# Shaping a nanobody against a bacterial four helix bundle protein

Target sequence: MKESLVYEKSFKFAMRIVNLYKYLCKQKNEYILSKQVLRSGTSIGANVKEALQSQSKKDFLSKINISLKEASEINYWLKLLVATNYIDNNISKDILNECNELNKILTSIVKTTKQNLNKVEN

Starting nanobody sequence: QVQLVESGGGLVQPGGSLRLSCAASGFIIIFYDMTWVRQAPGKGPEWIAVIYLDESKDRTDSTKGRFTISRDNAKNTLYLQMTSLKPEDTALYYCAKGMLLRGSIDYRGPGTQVTVSS

Structure prediction before any mutation:
């Protein structure tokens, strides 16, 4: 249930990142940072999808941790694009908030999964 | 800061056509799902059509395929092409900026009046 929700949210985020990539290329003639944004921003959902297909809890956690790393990296690129005036704060606000929401959900999944794996006694 | 301004409404005879425009400022429309909604006198709002981030489209069955949503990304403008207009299409038509993962409306414009009458 939670994993299905984060996959749906990460896929929608990936579509928004693809459109940001197109905007940077077409309206801002920016082709270098935009590729970094595209790679990191779309990798969140790609790794969530791989985690859902994993054969072990260890592999699942490994893939979810990669998604967390990519979510941190895209946060950096978005802030850099704002700082270098390729996008303004108003344009980036919703995208940054969405990325932060994904980060929180992924962190919760990691914590819950580790707790269930390490459960010793109740 | 976010602004949606509709235009292209007016009085039209049955069977006629109109193209509604929705000019967006303060945000970039390709980052959001965009919708057209109408509200007839004395009725609640009725969702008409949506264009999604991937440019796929859905529309309400009640218009029986007579209305087509589109957008011009370079002009940051949303359109509704209306054909074969009927008196029951008389309503205030407005565009709306959607939320990321739910069909909630984040912001709407003031609308443009469409009146279909002889």
């Amino acid at each position: 249930m939670k994993e299905s929700l984060v996959y749906e949210k990460s896929f929608k985020f990936a579509m928004r990142i693809v459109n940001l990539y197109k905007y940077l290329c077409k309206q801002k003639n920016e082709y270098i940072l935009s590729k970094q944004v595209l790679r990191s921003g779309t990798s969140i959902g790609a790794n969530v999808k791989e985690a859902l297909q994993s054969q072990s809890k260890k592999d699942f956690l490994s893939k979810i941790n990669i998604s967390l790393k990519e979510a941190s990296e895209i946060n950096y690129w978005l802030k850099l694009l704002v700082a270098t005036n390729y996008i303004d704060n108003n344009i980036s606000k919703d995208i940054l908030n969405e990325c932060n929401e994904l980060n929180k959900i992924l962190t919760s999944i990691v914590k819950t999964t580790k707790q269930n794996l390490n459960k010793v006694e109740n | 800061q976010v602004q949606l301004v509709e235009s292209g409404g007016g009085l039209v005879q049955p069977g006629g056509s109109l193209r509604l425009s929705c000019a967006a400022s303060g945000f970039i429309i390709i980052f959001y799902d965009m919708t057209w909604v109408r509200q007839a006198p004395g009725k609640g709002p009725e969702w008409i059509a949506v264009i999604y981030l991937d440019e796929s489209k859905d529309r309400t069955d009640s218009t029986k395929g007579r209305f087509t949503i589109s957008r011009d990304n370079a002009k940051n403008t949303l359109y509704l092409q209306m054909t074969s207009l009927k008196p029951e299409d008389t309503a205030l038509y407005y565009c709306a900026k959607g939320m990321l993962l739910r069909g909630s409306i984040d912001y709407r414009g003031p609308g443009t009046q469409v009146t279909v009458s002889s």

The site lies on the target's helices, where basic K12 and R16, acidic D94 and E98, and polar N19 accompany the largely hydrophobic M15, L20, Y23 and I91. The nanobody reaches it through its loops CDR1, CDR2 and CDR3. Numbering is sequential along each chain and follows no antibody scheme.

All structures and binding effects here are computed predictions, not experimental findings. Each candidate edits the nanobody of the best design so far and is compared with that design.

## The loops around target K12 and R16

Problem: What do D33W in CDR1 and L53V in CDR2 do?

Solution: They are predicted to be very harmful. Binder D33 forms a salt bridge with target K12, while L53 lies against target K12, M15 and R16. The candidate cannot be placed reliably, perhaps because tryptophan removes the charge pairing and valine has less reach.

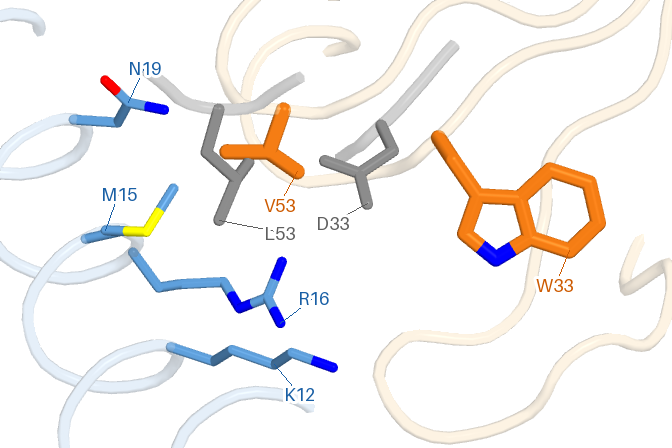
D33W and L53V beside target K12, M15, R16 and N19, with old side chains gray, new ones orange and target residues blue. Dashes in these pictures mark polar contacts in a single prediction; the discussion ignores those that don't recur across predictions.

Problem: How does F31T in CDR1 fare with L53W?

Solution: This pair is predicted to do great harm. Binder F31 rests against target N19, L20, Y23 and I91, and no dependable pose remains after the edits. Threonine may cover that patch poorly, or tryptophan may crowd the space near target M15.

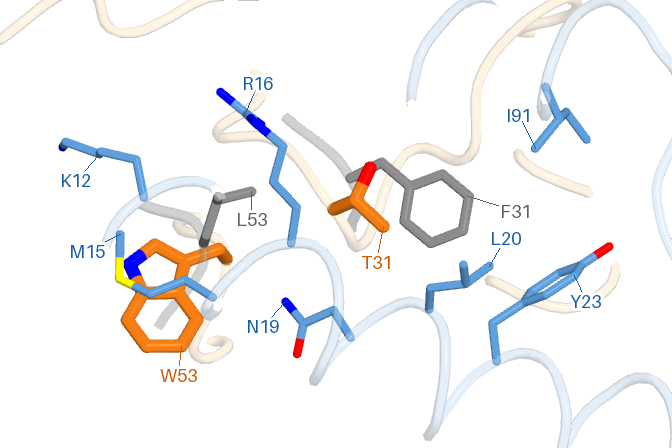
F31T and L53W with target K12, M15, R16, N19, L20, Y23 and I91.

Problem: What follows from M99S and L100A in CDR3?

Solution: The edits are predicted to be helpful, and both carry forward. Binder L100 leans on target R16 and E98, whereas alanine only grazes them and D94. Position 99 has no lasting contact either way, and binder D54 loses its contact with target M15. These contacts do not explain the gain.

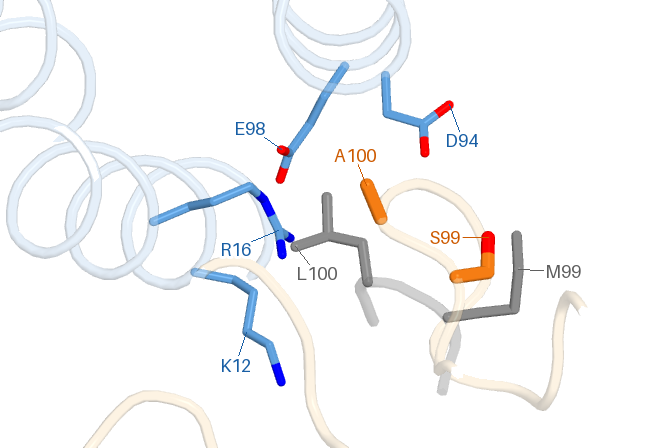
M99S and L100A with target K12, R16, D94 and E98.

## Target N19 and the acidic stretch

Problem: What about I30R in CDR1 with L101I in CDR3?

Solution: Substantial harm is predicted, and the placement becomes uncertain. Binder I30 sits against target N19 and makes a backbone hydrogen bond to it. Binder L101 lies along target N97, E98 and E101, with a backbone hydrogen bond to K9. The added charge or isoleucine's different branching could upset this fit.

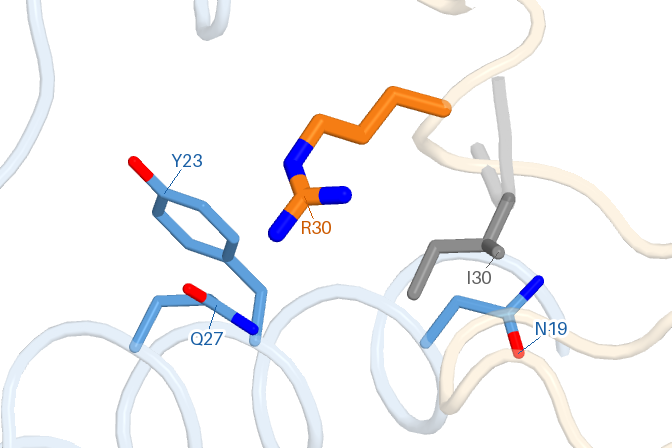
I30R with target N19, Y23 and Q27.

Problem: How does CDR1 respond to G26N, I28D and Y32F?

Solution: The combination is predicted to be strongly harmful, leaving no trustworthy pose. Beforehand, binder G26 skims target N90 and I91, I28 meets target Y23 and I91, and Y32 hydrogen-bonds to target D94. Aspartate brings charge to a hydrophobic patch and phenylalanine lacks tyrosine's hydroxyl, both plausible costs.

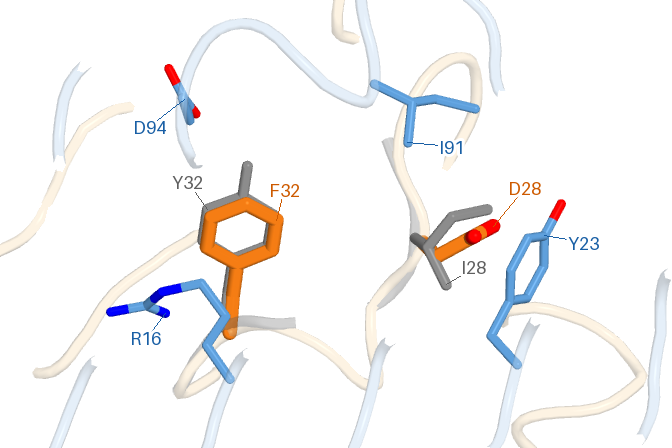
I28D and Y32F laid onto the earlier design's pose, with target R16, Y23, I91 and D94.

Problem: What is the effect of D33E with A100N?

Solution: It is predicted to be harmful. Binder E33 keeps the salt bridge to target K12, and N100 adds a hydrogen bond to the backbone of target D94. However, binder L101 loses contact with target E101, which suggests that the new bond may come at the expense of neighbouring packing.

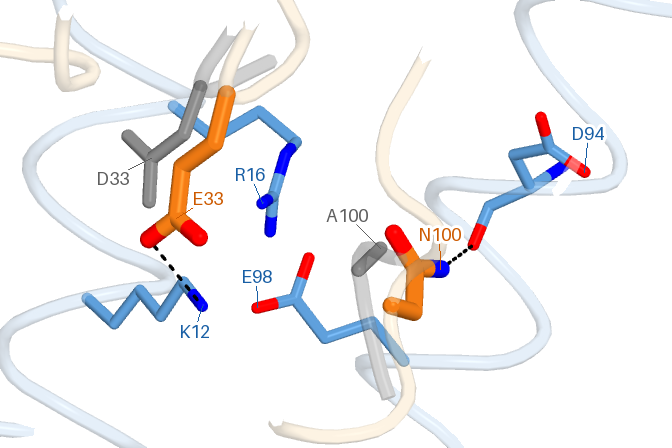
D33E and A100N with target K12, R16, D94 and E98.

Problem: What if Y32N accompanies A100L?

Solution: The prediction is one of severe harm, with no settled placement. Asparagine may be too short to reproduce tyrosine's packing and hydrogen bond with target D94. Restoring leucine at 100 also reverses part of the earlier helpful pair, so neither edit can be blamed alone.

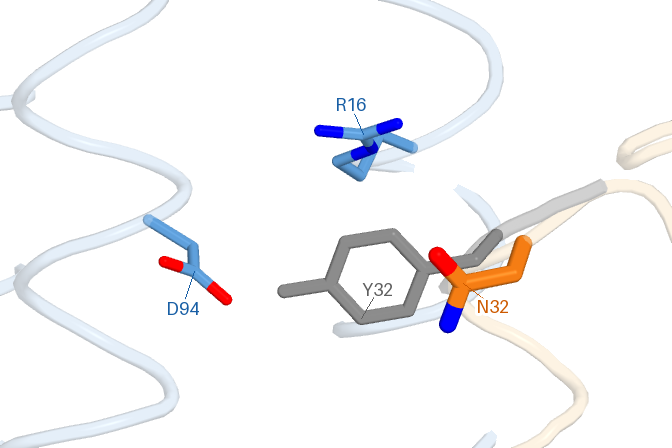
Y32N with target R16 and D94.

Problem: How do L53T and L101R perform together?

Solution: They are predicted to be highly harmful, and the pose is unresolved. Both leucines lie against long target side chains, including K12 and R16 for L53, and E98 and E101 for L101. Such charged residues have hydrocarbon stems, which leucine may cover better than threonine or arginine does.

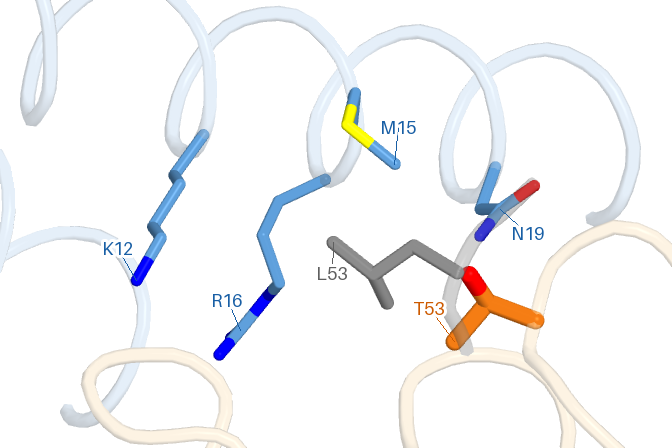
L53T with target K12, M15, R16 and N19.

## The patch at target Y23 and its neighbours

Problem: What comes of I30V and F31L, plus K57T in CDR2?

Solution: This set is predicted to be helpful and joins the best design so far. Binder V30 preserves the contacts with target N19. Binder L31 keeps its backbone hydrogen bond to target R16 and its packing against R16, N19 and L20, but gives up Y23, I91 and I95. Position 57 makes no steady contact before or after. An aromatic ring at 31 appears unnecessary, though the source of the gain is unclear.

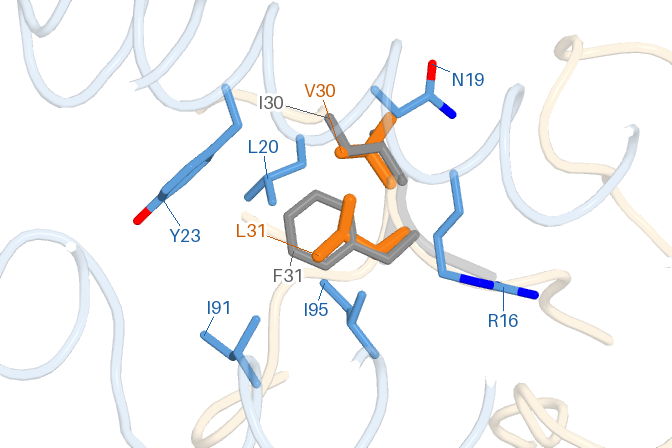
I30V and F31L with target R16, N19, L20, Y23, I91 and I95.

Problem: Where do I28V, L53D and L101R lead?

Solution: They are predicted to be very harmful, and no reliable arrangement emerges. Valine shortens the side chain facing target Y23 and I91, while both leucines become charged. The new charges look complementary to target K12 and E98, but may not replace the hydrophobic packing.

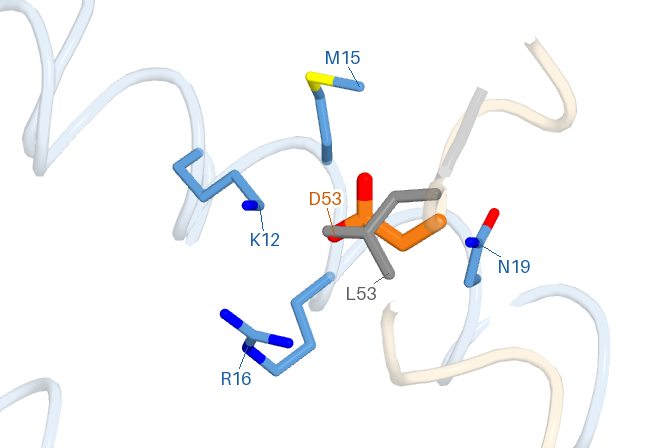
L53D laid onto the earlier design's pose, with target K12, M15, R16 and N19.

Problem: What happens with Y32G and the CDR3 edits K97D and L101T?

Solution: Great harm is predicted. Target D94 loses its hydrogen bond from binder Y32 and its salt bridge with binder K97. G32 merely brushes target R16, and neither D97 nor T101 holds a contact. Aspartate may also be repelled by this acidic stretch.

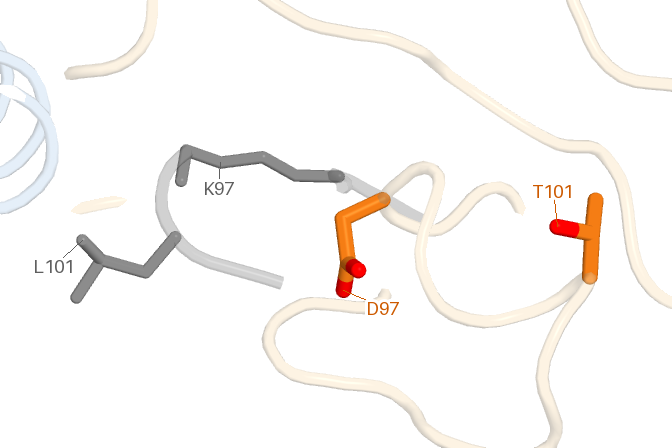
K97D and L101T, with the old binder laid onto the new pose and no target residue near enough to draw.

Problem: How does a candidate with I28F and A100M compare?

Solution: It is predicted to fare far worse. Binder F28 meets target Y23 and I91 as isoleucine does, while M100 loses alanine's light contact with target R16, D94 and E98. Extra bulk may be responsible, but these small contact changes hardly explain so much harm.

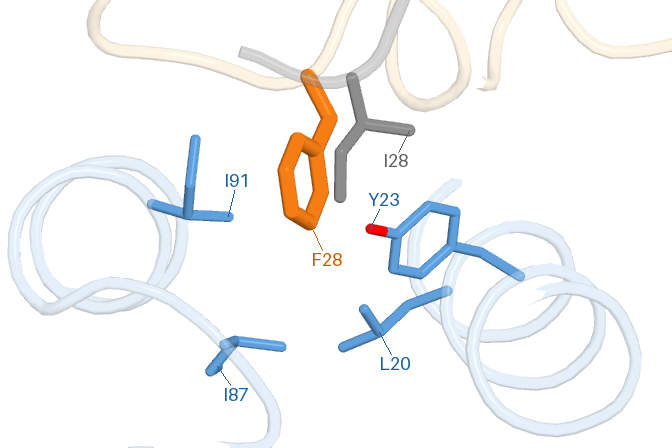
I28F with target L20, Y23, I87 and I91.

Problem: What do I28N, A100W and L101N change?

Solution: Together they are predicted to be severely harmful. Binder N28 retains target Y23 but loses I91, and L31 trades packing against target R16 for I91. Neither W100 nor N101 stays in contact, suggesting that this part of CDR3 no longer fits the acidic stretch.

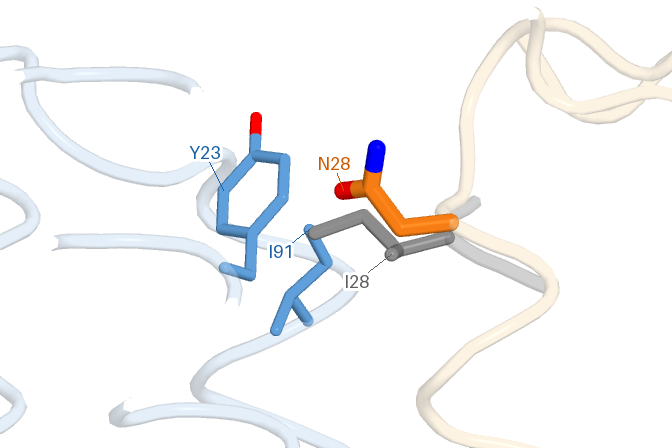
I28N with target Y23 and I91.

## CDR1 and CDR2 around target N19

Problem: What results from V30I with R102S in CDR3?

Solution: The pair is predicted to be helpful, and both edits are kept. Binder I30 maintains the contacts with target N19 and also reaches Y23, while position 102 has no stable contact in either form. The longer side chain may cover surface vacated by F31L, although R102S could contribute indirectly.

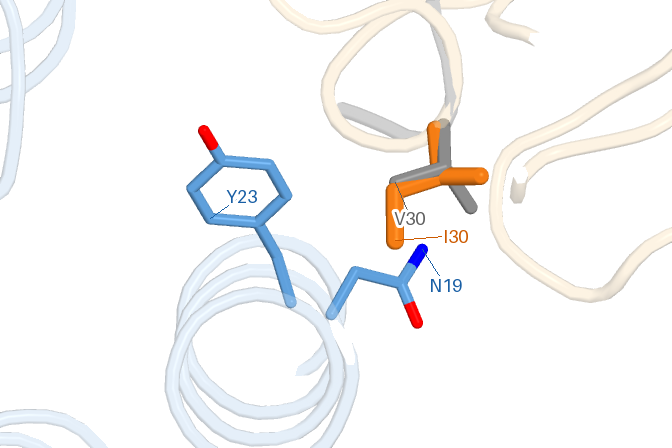
V30I with target N19 and Y23.

Problem: How do G26F and L53R affect the design?

Solution: They are predicted to be very harmful, with no dependable pose. Binder G26 now makes a backbone hydrogen bond to target N90, which may rely on glycine's flexibility. Arginine at 53 would also bring positive charge beside target K12 and R16.

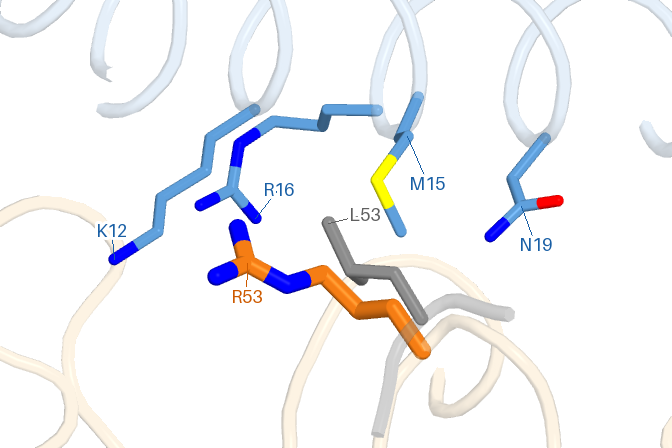
L53R with target K12, M15, R16 and N19.

Problem: What does pairing I28L with L53V do?

Solution: It is predicted to be harmful. Binder L28 still meets target Y23 and I91. V53 keeps target M15 and the backbone hydrogen bond to N19, but loses K12 and R16, plausibly because it is shorter. Binder I30 also loses target Y23, and A100 loses a backbone hydrogen bond to target R16.

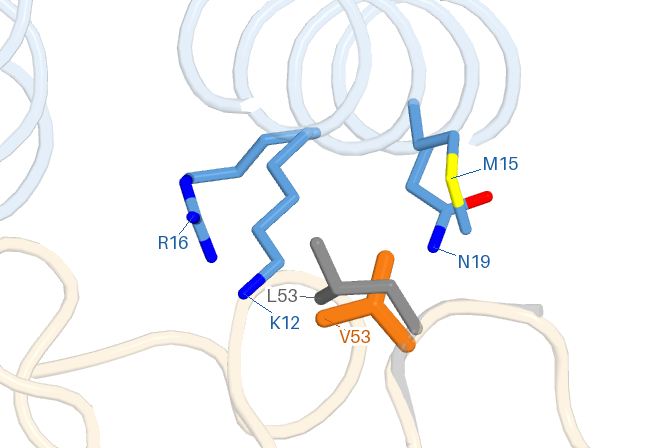
L53V with target K12, M15, R16 and N19.

## The interface as a whole

The best design overall carries F31L, K57T, M99S, L100A and R102S. It is predicted to be far better than the start, with a confidently modelled interface.

Final sequence: QVQLVESGGGLVQPGGSLRLSCAASGFIIILYDMTWVRQAPGKGPEWIAVIYLDESTDRTDSTKGRFTISRDNAKNTLYLQMTSLKPEDTALYYCAKGSALSGSIDYRGPGTQVTVSS

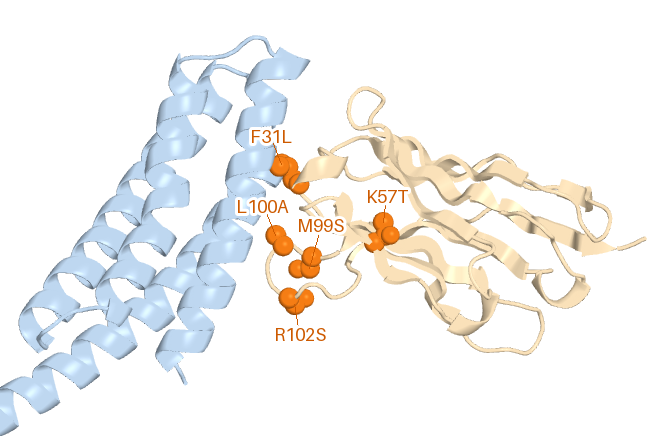
The final complex, with the target pale blue, the binder pale orange and side chains that differ from the start as orange spheres.

The predictions favor medium-sized aliphatic side chains on the binder: I28 against target Y23 and I91, I30 against N19 and Y23, L31 against R16, N19 and L20, L53 across K12, M15 and R16, and L101 along E98 and E101. They also favor keeping binder D33 paired with target K12, binder Y32 bonded to target D94, and small residues at 26 and 100, whose backbones bond to target N90 and R16.

Because the edits come in groups, the cautions for single positions are inferences. The predictions argue against charged or polar replacements at 28, 53 and 101, shorter or bulkier residues at 53, bulk at 100, an acid at 97, and giving up the tyrosine at 32.